# Side-chain swaps in a minibinder against MsrB

Target, peptide methionine sulfoxide reductase MsrB: MLTRRFILFSGAACLAGGTGLLSLLSKTAWQAHAASGNFPFALDDDEWRKRLTAQQYAILRRHGTERPYSSALNNEKRRGIFVCAGCEKELFSSTTKYDSRTGWPSFWMPISKEAVGESRDTSYGMVRTEIHCAYCGGHLGHVFNDGPPPTGLRYCMNGDAMLFKPFDS

Starting minibinder, 83 residues: MSKEEFLERLEKKFKSRGNPGGIIFVNEKHLELLSKVIEEYEKNPNSEEYKKLKEEFRRVMMEKWGKNGEAIVKFIEEELKKQ

The site on the target consists mostly of loops. Trp108, Met109 and Ile111 offer a nonpolar surface, as does the run of Pro148, Pro149 and Pro150. Polar and charged target residues, including Thr95, Lys113, Thr151 and Tyr155, lie alongside them.

All structures and binding outcomes here are computed, and none comes from an experiment. Each design makes one swap in the template, meaning the best binder so far, which is initially the starting sequence.

## 1. I23D

Binder Ile23 sits in a loop and rests against target Met109. The I23D variant is predicted to bind the target worse, and it has no reliable bound arrangement. A likely reason is that aspartate brings a charge, costly to remove from water, into nonpolar surroundings.

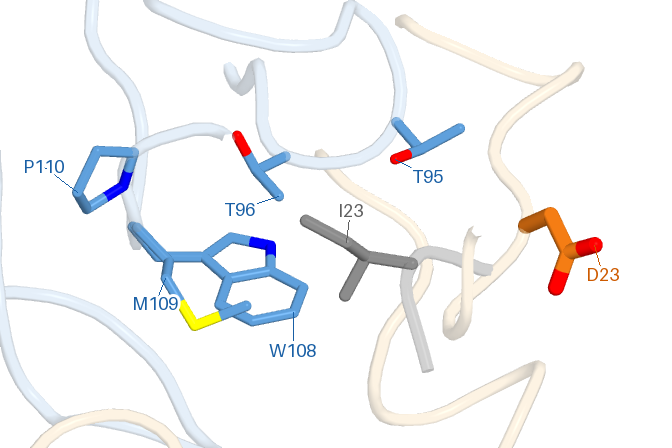
I23D overlaid on the template's pose near target Trp108 and Met109, with the old side chain gray, the new one orange and target residues blue. Only one of the repeated predictions is pictured each time, with dashes for its possible hydrogen bonds; the text counts only contacts that most of the models share.

## 2. K64D

Binder Lys64, in helix 3, shares a backbone-to-backbone hydrogen bond with target Lys113. K64D leaves the binder's predicted hold much looser than the template's, and its placement becomes uncertain. Aspartate has the same backbone groups, so the loss may stem from its shorter side chain, reversed charge or weaker preference for helices.

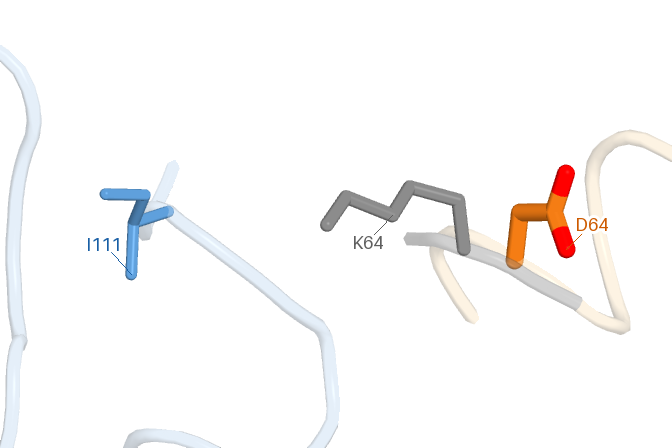
K64D beside target Ile111.

## 3. A71Y

Binder Ala71, in helix 4, only grazes target Pro150 and Thr151. Consider A71Y, which is predicted to worsen binding greatly. No dependable complex emerges. The space beside this target loop may admit a methyl group but not an aromatic ring.

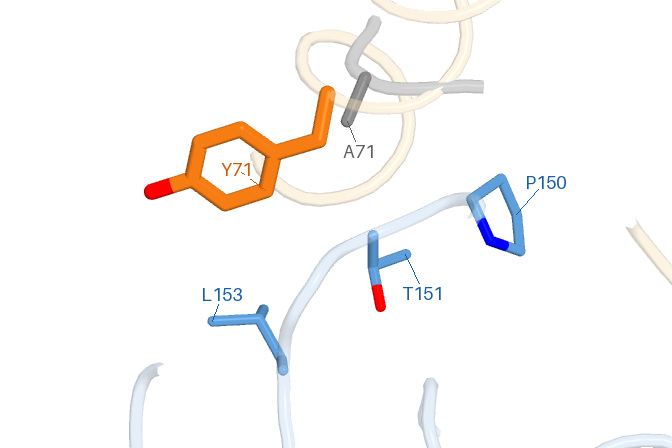
A71Y with target Pro150, Thr151 and Leu153.

## 4. N68D

Binder Asn68, in helix 4, lies against target Met109 and Thr151 and hydrogen-bonds to Tyr155. The modelled interaction of the N68D variant loses much strength against the template, and its contacts cannot be assigned. Aspartate is close to asparagine in shape, which points to the added charge or the missing hydrogen-bond donor as the cause.

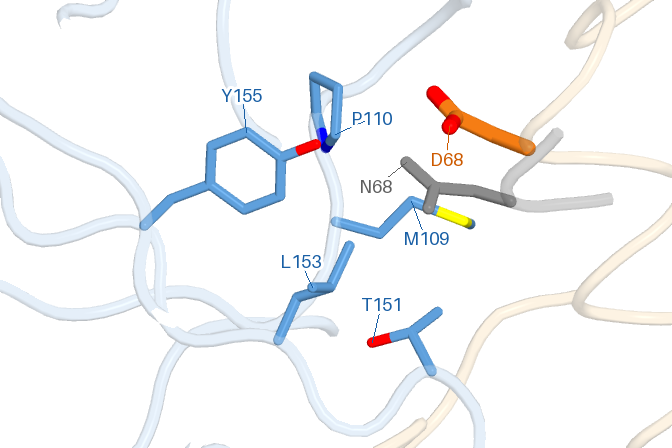
N68D overlaid on the template's pose, with target Met109, Thr151 and Tyr155.

## 5. R17P

Binder Arg17, in helix 1, makes glancing contact with target Lys77, Tyr98 and Asp99. The R17P variant's predicted affinity sinks below the template's, with no trustworthy docking position. Proline lacks the backbone hydrogen that helical bonding requires, so local distortion may matter more than the loss of these marginal contacts.

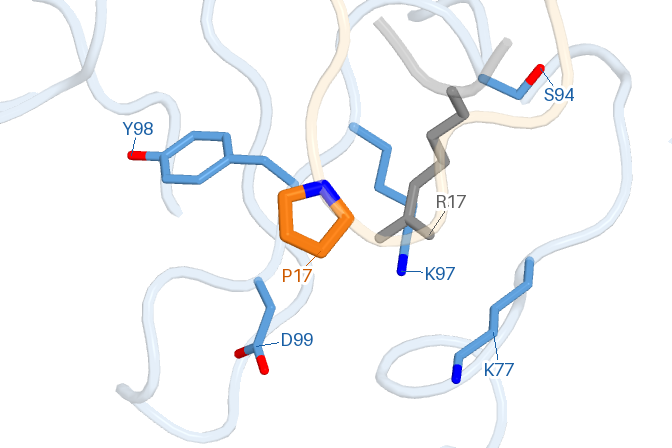
R17P overlaid on the template's pose, with target Lys77, Tyr98 and Asp99.

## 6. W65P

Binder Trp65, in helix 3, presses on target Met109 and hydrogen-bonds to the backbone of Ile111. For the W65P variant, computed binding deteriorates sharply, and the binder cannot be placed with confidence. Proline supplies neither a broad aromatic face nor a hydrogen-bond donor, and it probably strains the helix too.

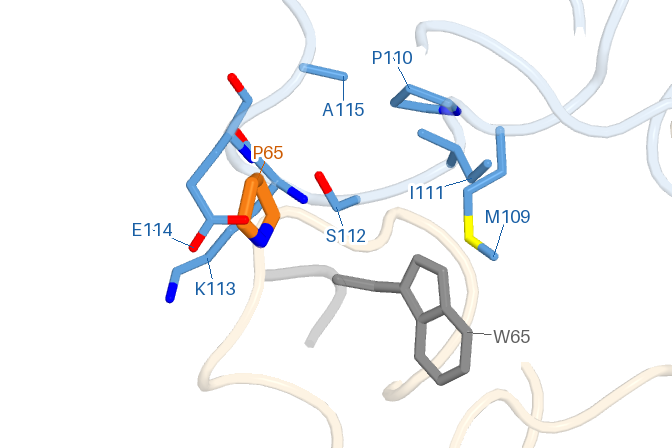
W65P overlaid on the template's pose, with target Met109, Ile111 and Lys113.

## 7. F75P

Binder Phe75, in helix 4, lies against target Pro149 and Pro150. The F75P variant is predicted to bind far worse, and its bound geometry is unresolved. Aromatic faces pair well with proline rings, so the swap probably removes a good match while also disturbing the helix.

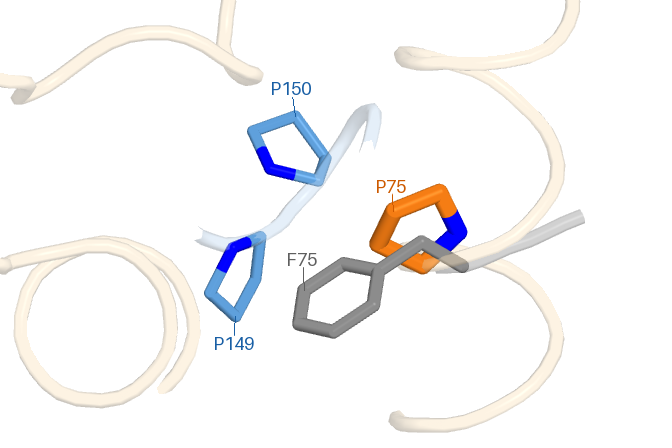
F75P overlaid on the template's pose, with target Pro149 and Pro150.

## 8. F75L

Leucine now replaces the same binder Phe75 that meets target Pro149 and Pro150. F75L leaves the modelled hold much looser than the template's, again without a reliable arrangement. Because leucine is nonpolar and suits helices, the result suggests that this position depends on the reach or flat face of the ring.

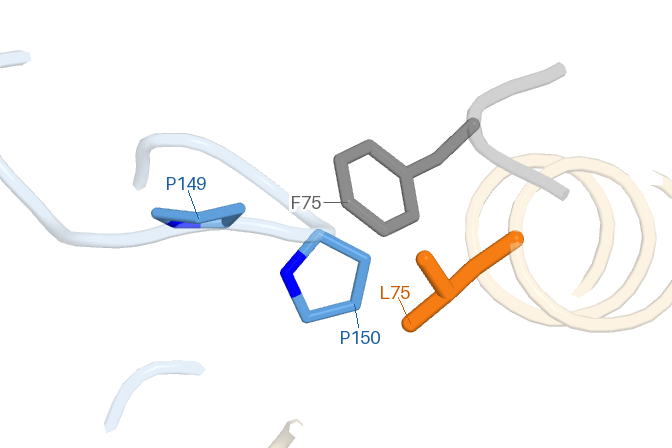
F75L beside target Pro149 and Pro150.

## 9. G66E

Binder Gly66 lies in the turn between helices 3 and 4 and just brushes target Lys113. Consider G66E, which is computed to worsen binding severely. No credible complex results, although glutamate could in principle pair with the lysine. The turn may need backbone angles that only glycine adopts easily.

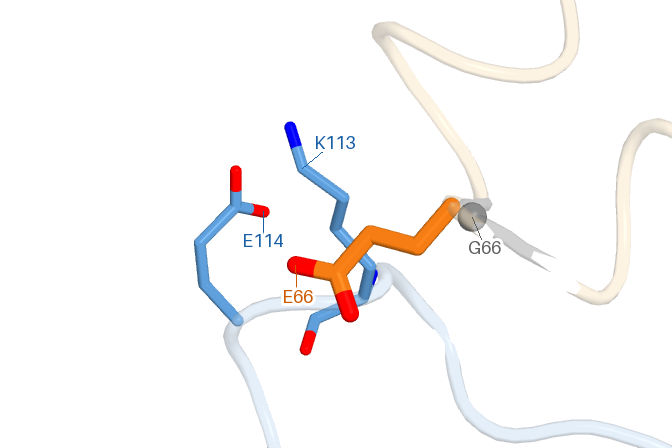
G66E overlaid on the template's pose, with target Lys113 and Glu114.

## 10. W65Y

Tyrosine replaces binder Trp65, the helix 3 residue that contacts target Met109 and hydrogen-bonds to the Ile111 backbone. The predicted interaction of the W65Y variant gains strength over the template, and the swap is carried forward.

Tyr65 gives up the hydrogen bond but nestles against both Met109 and Ile111. Elsewhere, binder Pro20 gains contact with target Lys97, and binder Ile72 with target Trp108. The smaller ring may preserve aromatic packing while letting the binder settle closer.

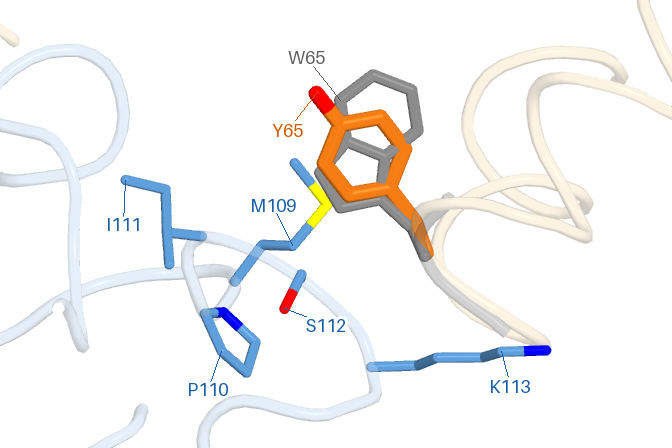
W65Y with target Met109, Pro110 and Ile111.

## 11. I24E

In the template carrying W65Y, binder loop residue Ile24 leans on target Trp108. The I24E variant's predicted affinity rises above the template's, so this swap is also kept.

Glu24 lies against target Thr95, while neighbouring binder Phe25 gains contact with target Trp108 and Met109. Binder Lys64 loses a contact with target Ser112. No salt bridge appears for the glutamate, so the benefit may come from a loop adjustment that brings Phe25 onto the nonpolar surface.

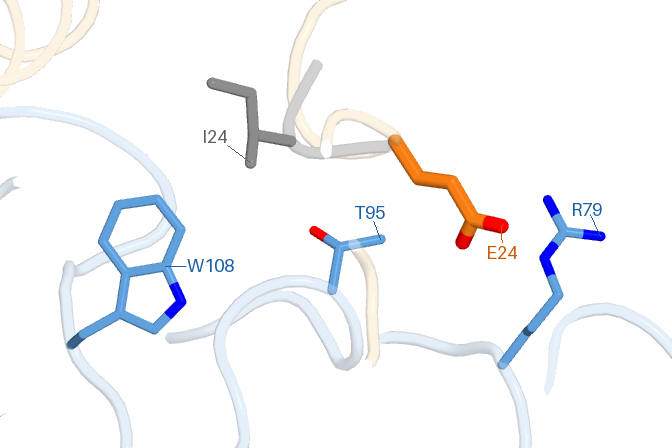
I24E with target Arg79, Thr95 and Trp108.

## 12. I23L

With W65Y and I24E in place, binder loop residue Ile23 no longer touches the target consistently. For the I23L variant, predicted binding improves greatly, and this design becomes the template.

Leu23 has no lasting target contact either, but binder Phe14 gains one with target Pro149. The contacts alone do not explain so large a change. Leucine branches farther from the backbone than isoleucine and may fit better within the binder, a nonpolar supporting role that would also account for the loss with aspartate.

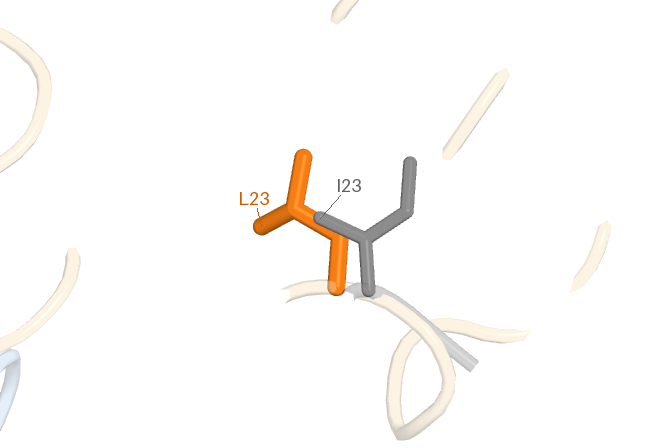
I23L, with no target residue near enough to be drawn.

## 13. R17Y

In the current template, binder Arg17 of helix 1 rests on target Pro149. The R17Y variant is expected to bind the target worse and is set aside.

Tyr17 still meets Pro149, but binder Phe14 no longer does. Binder Asn19 also loses its contact with target Pro148 and its hydrogen bond to the Pro149 backbone. Arginine's flexible, helix-friendly side chain may accommodate these neighbours better than either tyrosine or proline.

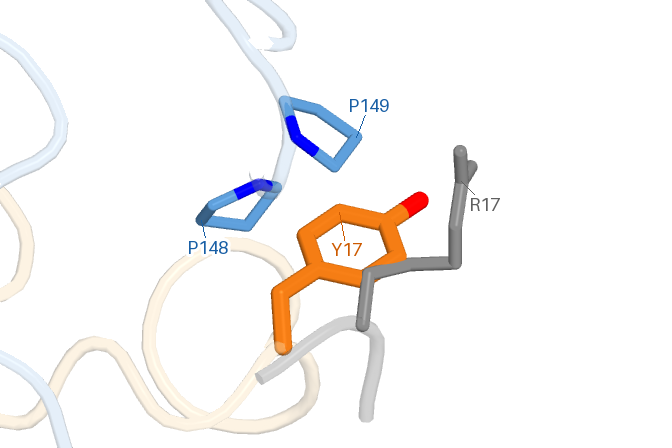
R17Y beside target Pro148 and Pro149.

## 14. G66P

Binder Gly66 still makes only faint contact with target Lys113 from its turn. G66P leaves the predicted hold far looser than the template's, with no well-defined placement. Proline has the most restricted backbone of any residue, so the result fits a turn that relies on glycine's freedom.

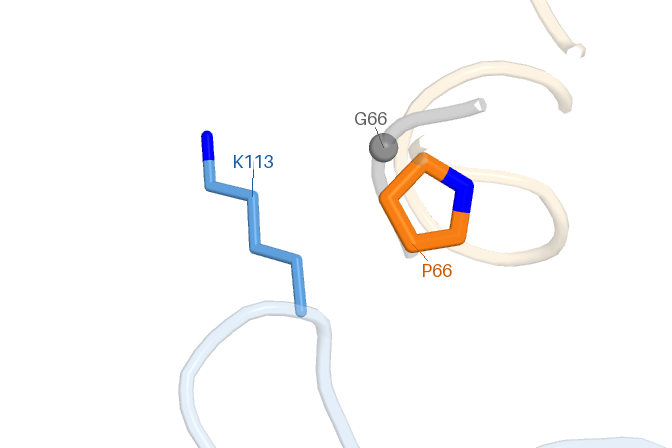
G66P overlaid on the template's pose, with target Lys113.

## 15. G66R

Arginine next replaces binder Gly66, at the fringe of target Lys113. Consider G66R, which is modelled to worsen binding greatly.

Arg66 lies against Lys113, bringing two positive charges together. Binder Arg17 gains contact with target Tyr98 and a backbone hydrogen bond with Asp99, while both it and binder Phe14 lose target Pro149. Binder Asn19 trades its hydrogen bond to target Trp108 for one to the Thr95 backbone. Repulsion may contribute, but glutamate and proline also fare badly here, making the loss of glycine the likelier common cause.

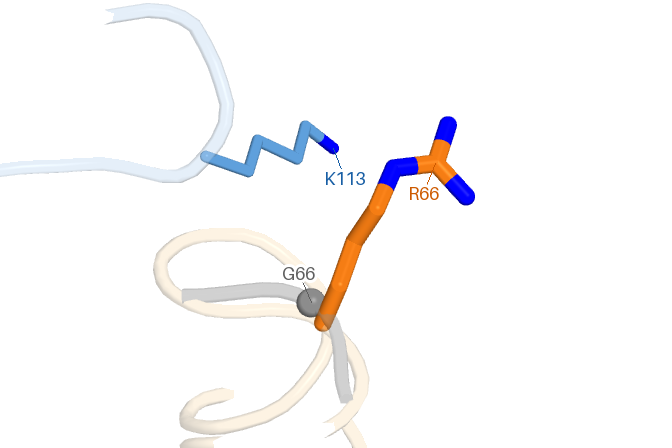
G66R beside target Lys113.

## 16. N19F

Binder loop residue Asn19 touches target Trp108 and Pro148, and hydrogen-bonds to both Trp108 and the backbone of Pro149. The computed interaction of the N19F variant loses a great deal of strength against the template.

Phe19 lies instead against target Lys77, Lys97, Tyr98 and Asp99. Binder Phe14 and Arg17 lose target Pro149, and binder Pro20 loses target Tyr98. The small amide probably ties two target loops to the binder through hydrogen bonds that a phenyl ring cannot make.

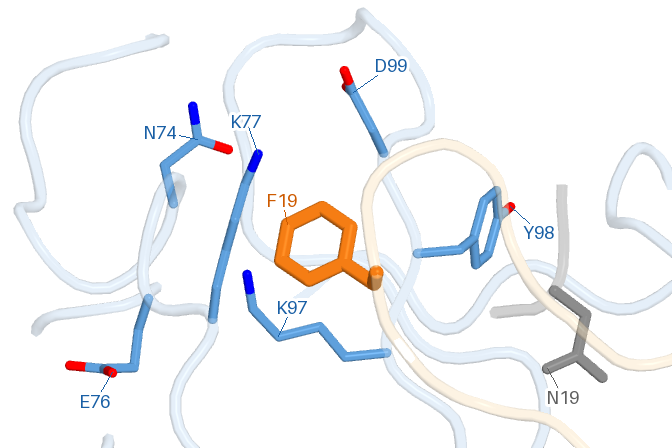
N19F with the template overlaid on the new pose, near target Lys77, Lys97, Tyr98 and Asp99.

## 17. K64W

Binder Lys64, in helix 3, retains its backbone hydrogen bond with target Lys113 in the template. The K64W variant's predicted affinity sinks far below the template's.

Trp64 keeps that bond, yet binder Phe14 loses target Pro149 and binder Asn19 loses target Pro148. Together with K64D, this suggests that lysine's charge or flexibility matters, although the local contacts do not show how.

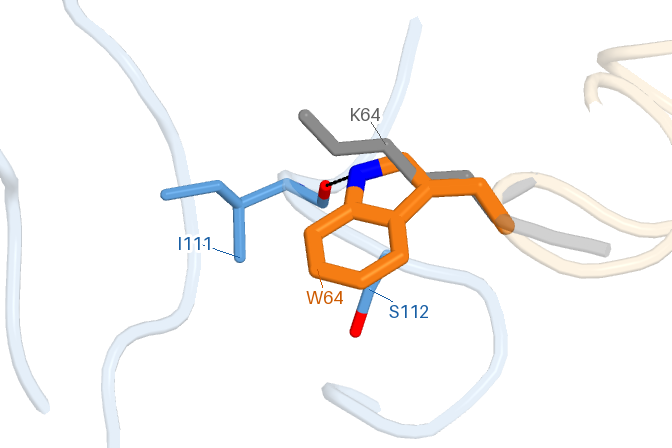
K64W with target Ile111 and Ser112.

## The resulting binder

The best design combines W65Y, I24E and I23L. It is predicted to bind far better than the starting binder, and its interface is modelled with confidence.

Final sequence: MSKEEFLERLEKKFKSRGNPGGLEFVNEKHLELLSKVIEEYEKNPNSEEYKKLKEEFRRVMMEKYGKNGEAIVKFIEEELKKQ

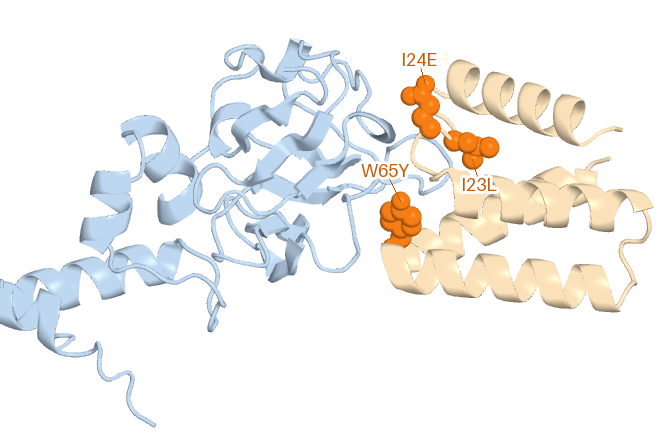
The whole final complex, with the target pale blue, the binder pale orange and the side chains changed by I23L, I24E and W65Y as orange spheres.

## What MsrB wants from a binder

The predictions favor aromatic and nonpolar cover over two target patches. Binder Phe25, Tyr65 and Ile72 cover the surface formed by target Trp108, Met109 and Ile111, with tyrosine preferred to tryptophan at position 65. Binder Phe14 and Phe75 meet target Pro149 and Pro150, and leucine is no substitute for the ring at position 75.

Around these contacts, the predictions favor neutral amides at binder positions 19 and 68, arginine at 17, lysine at 64 and glycine in the turn at 66. In the binder's loop they favor leucine at 23 and glutamate at 24, both of which appear to help by positioning other residues.

They disfavor proline at binder positions 17, 65, 66 and 75, aspartate at 23, 64 and 68, a charge of either sign at 66, and added aromatic bulk at 17, 19, 64 and 71.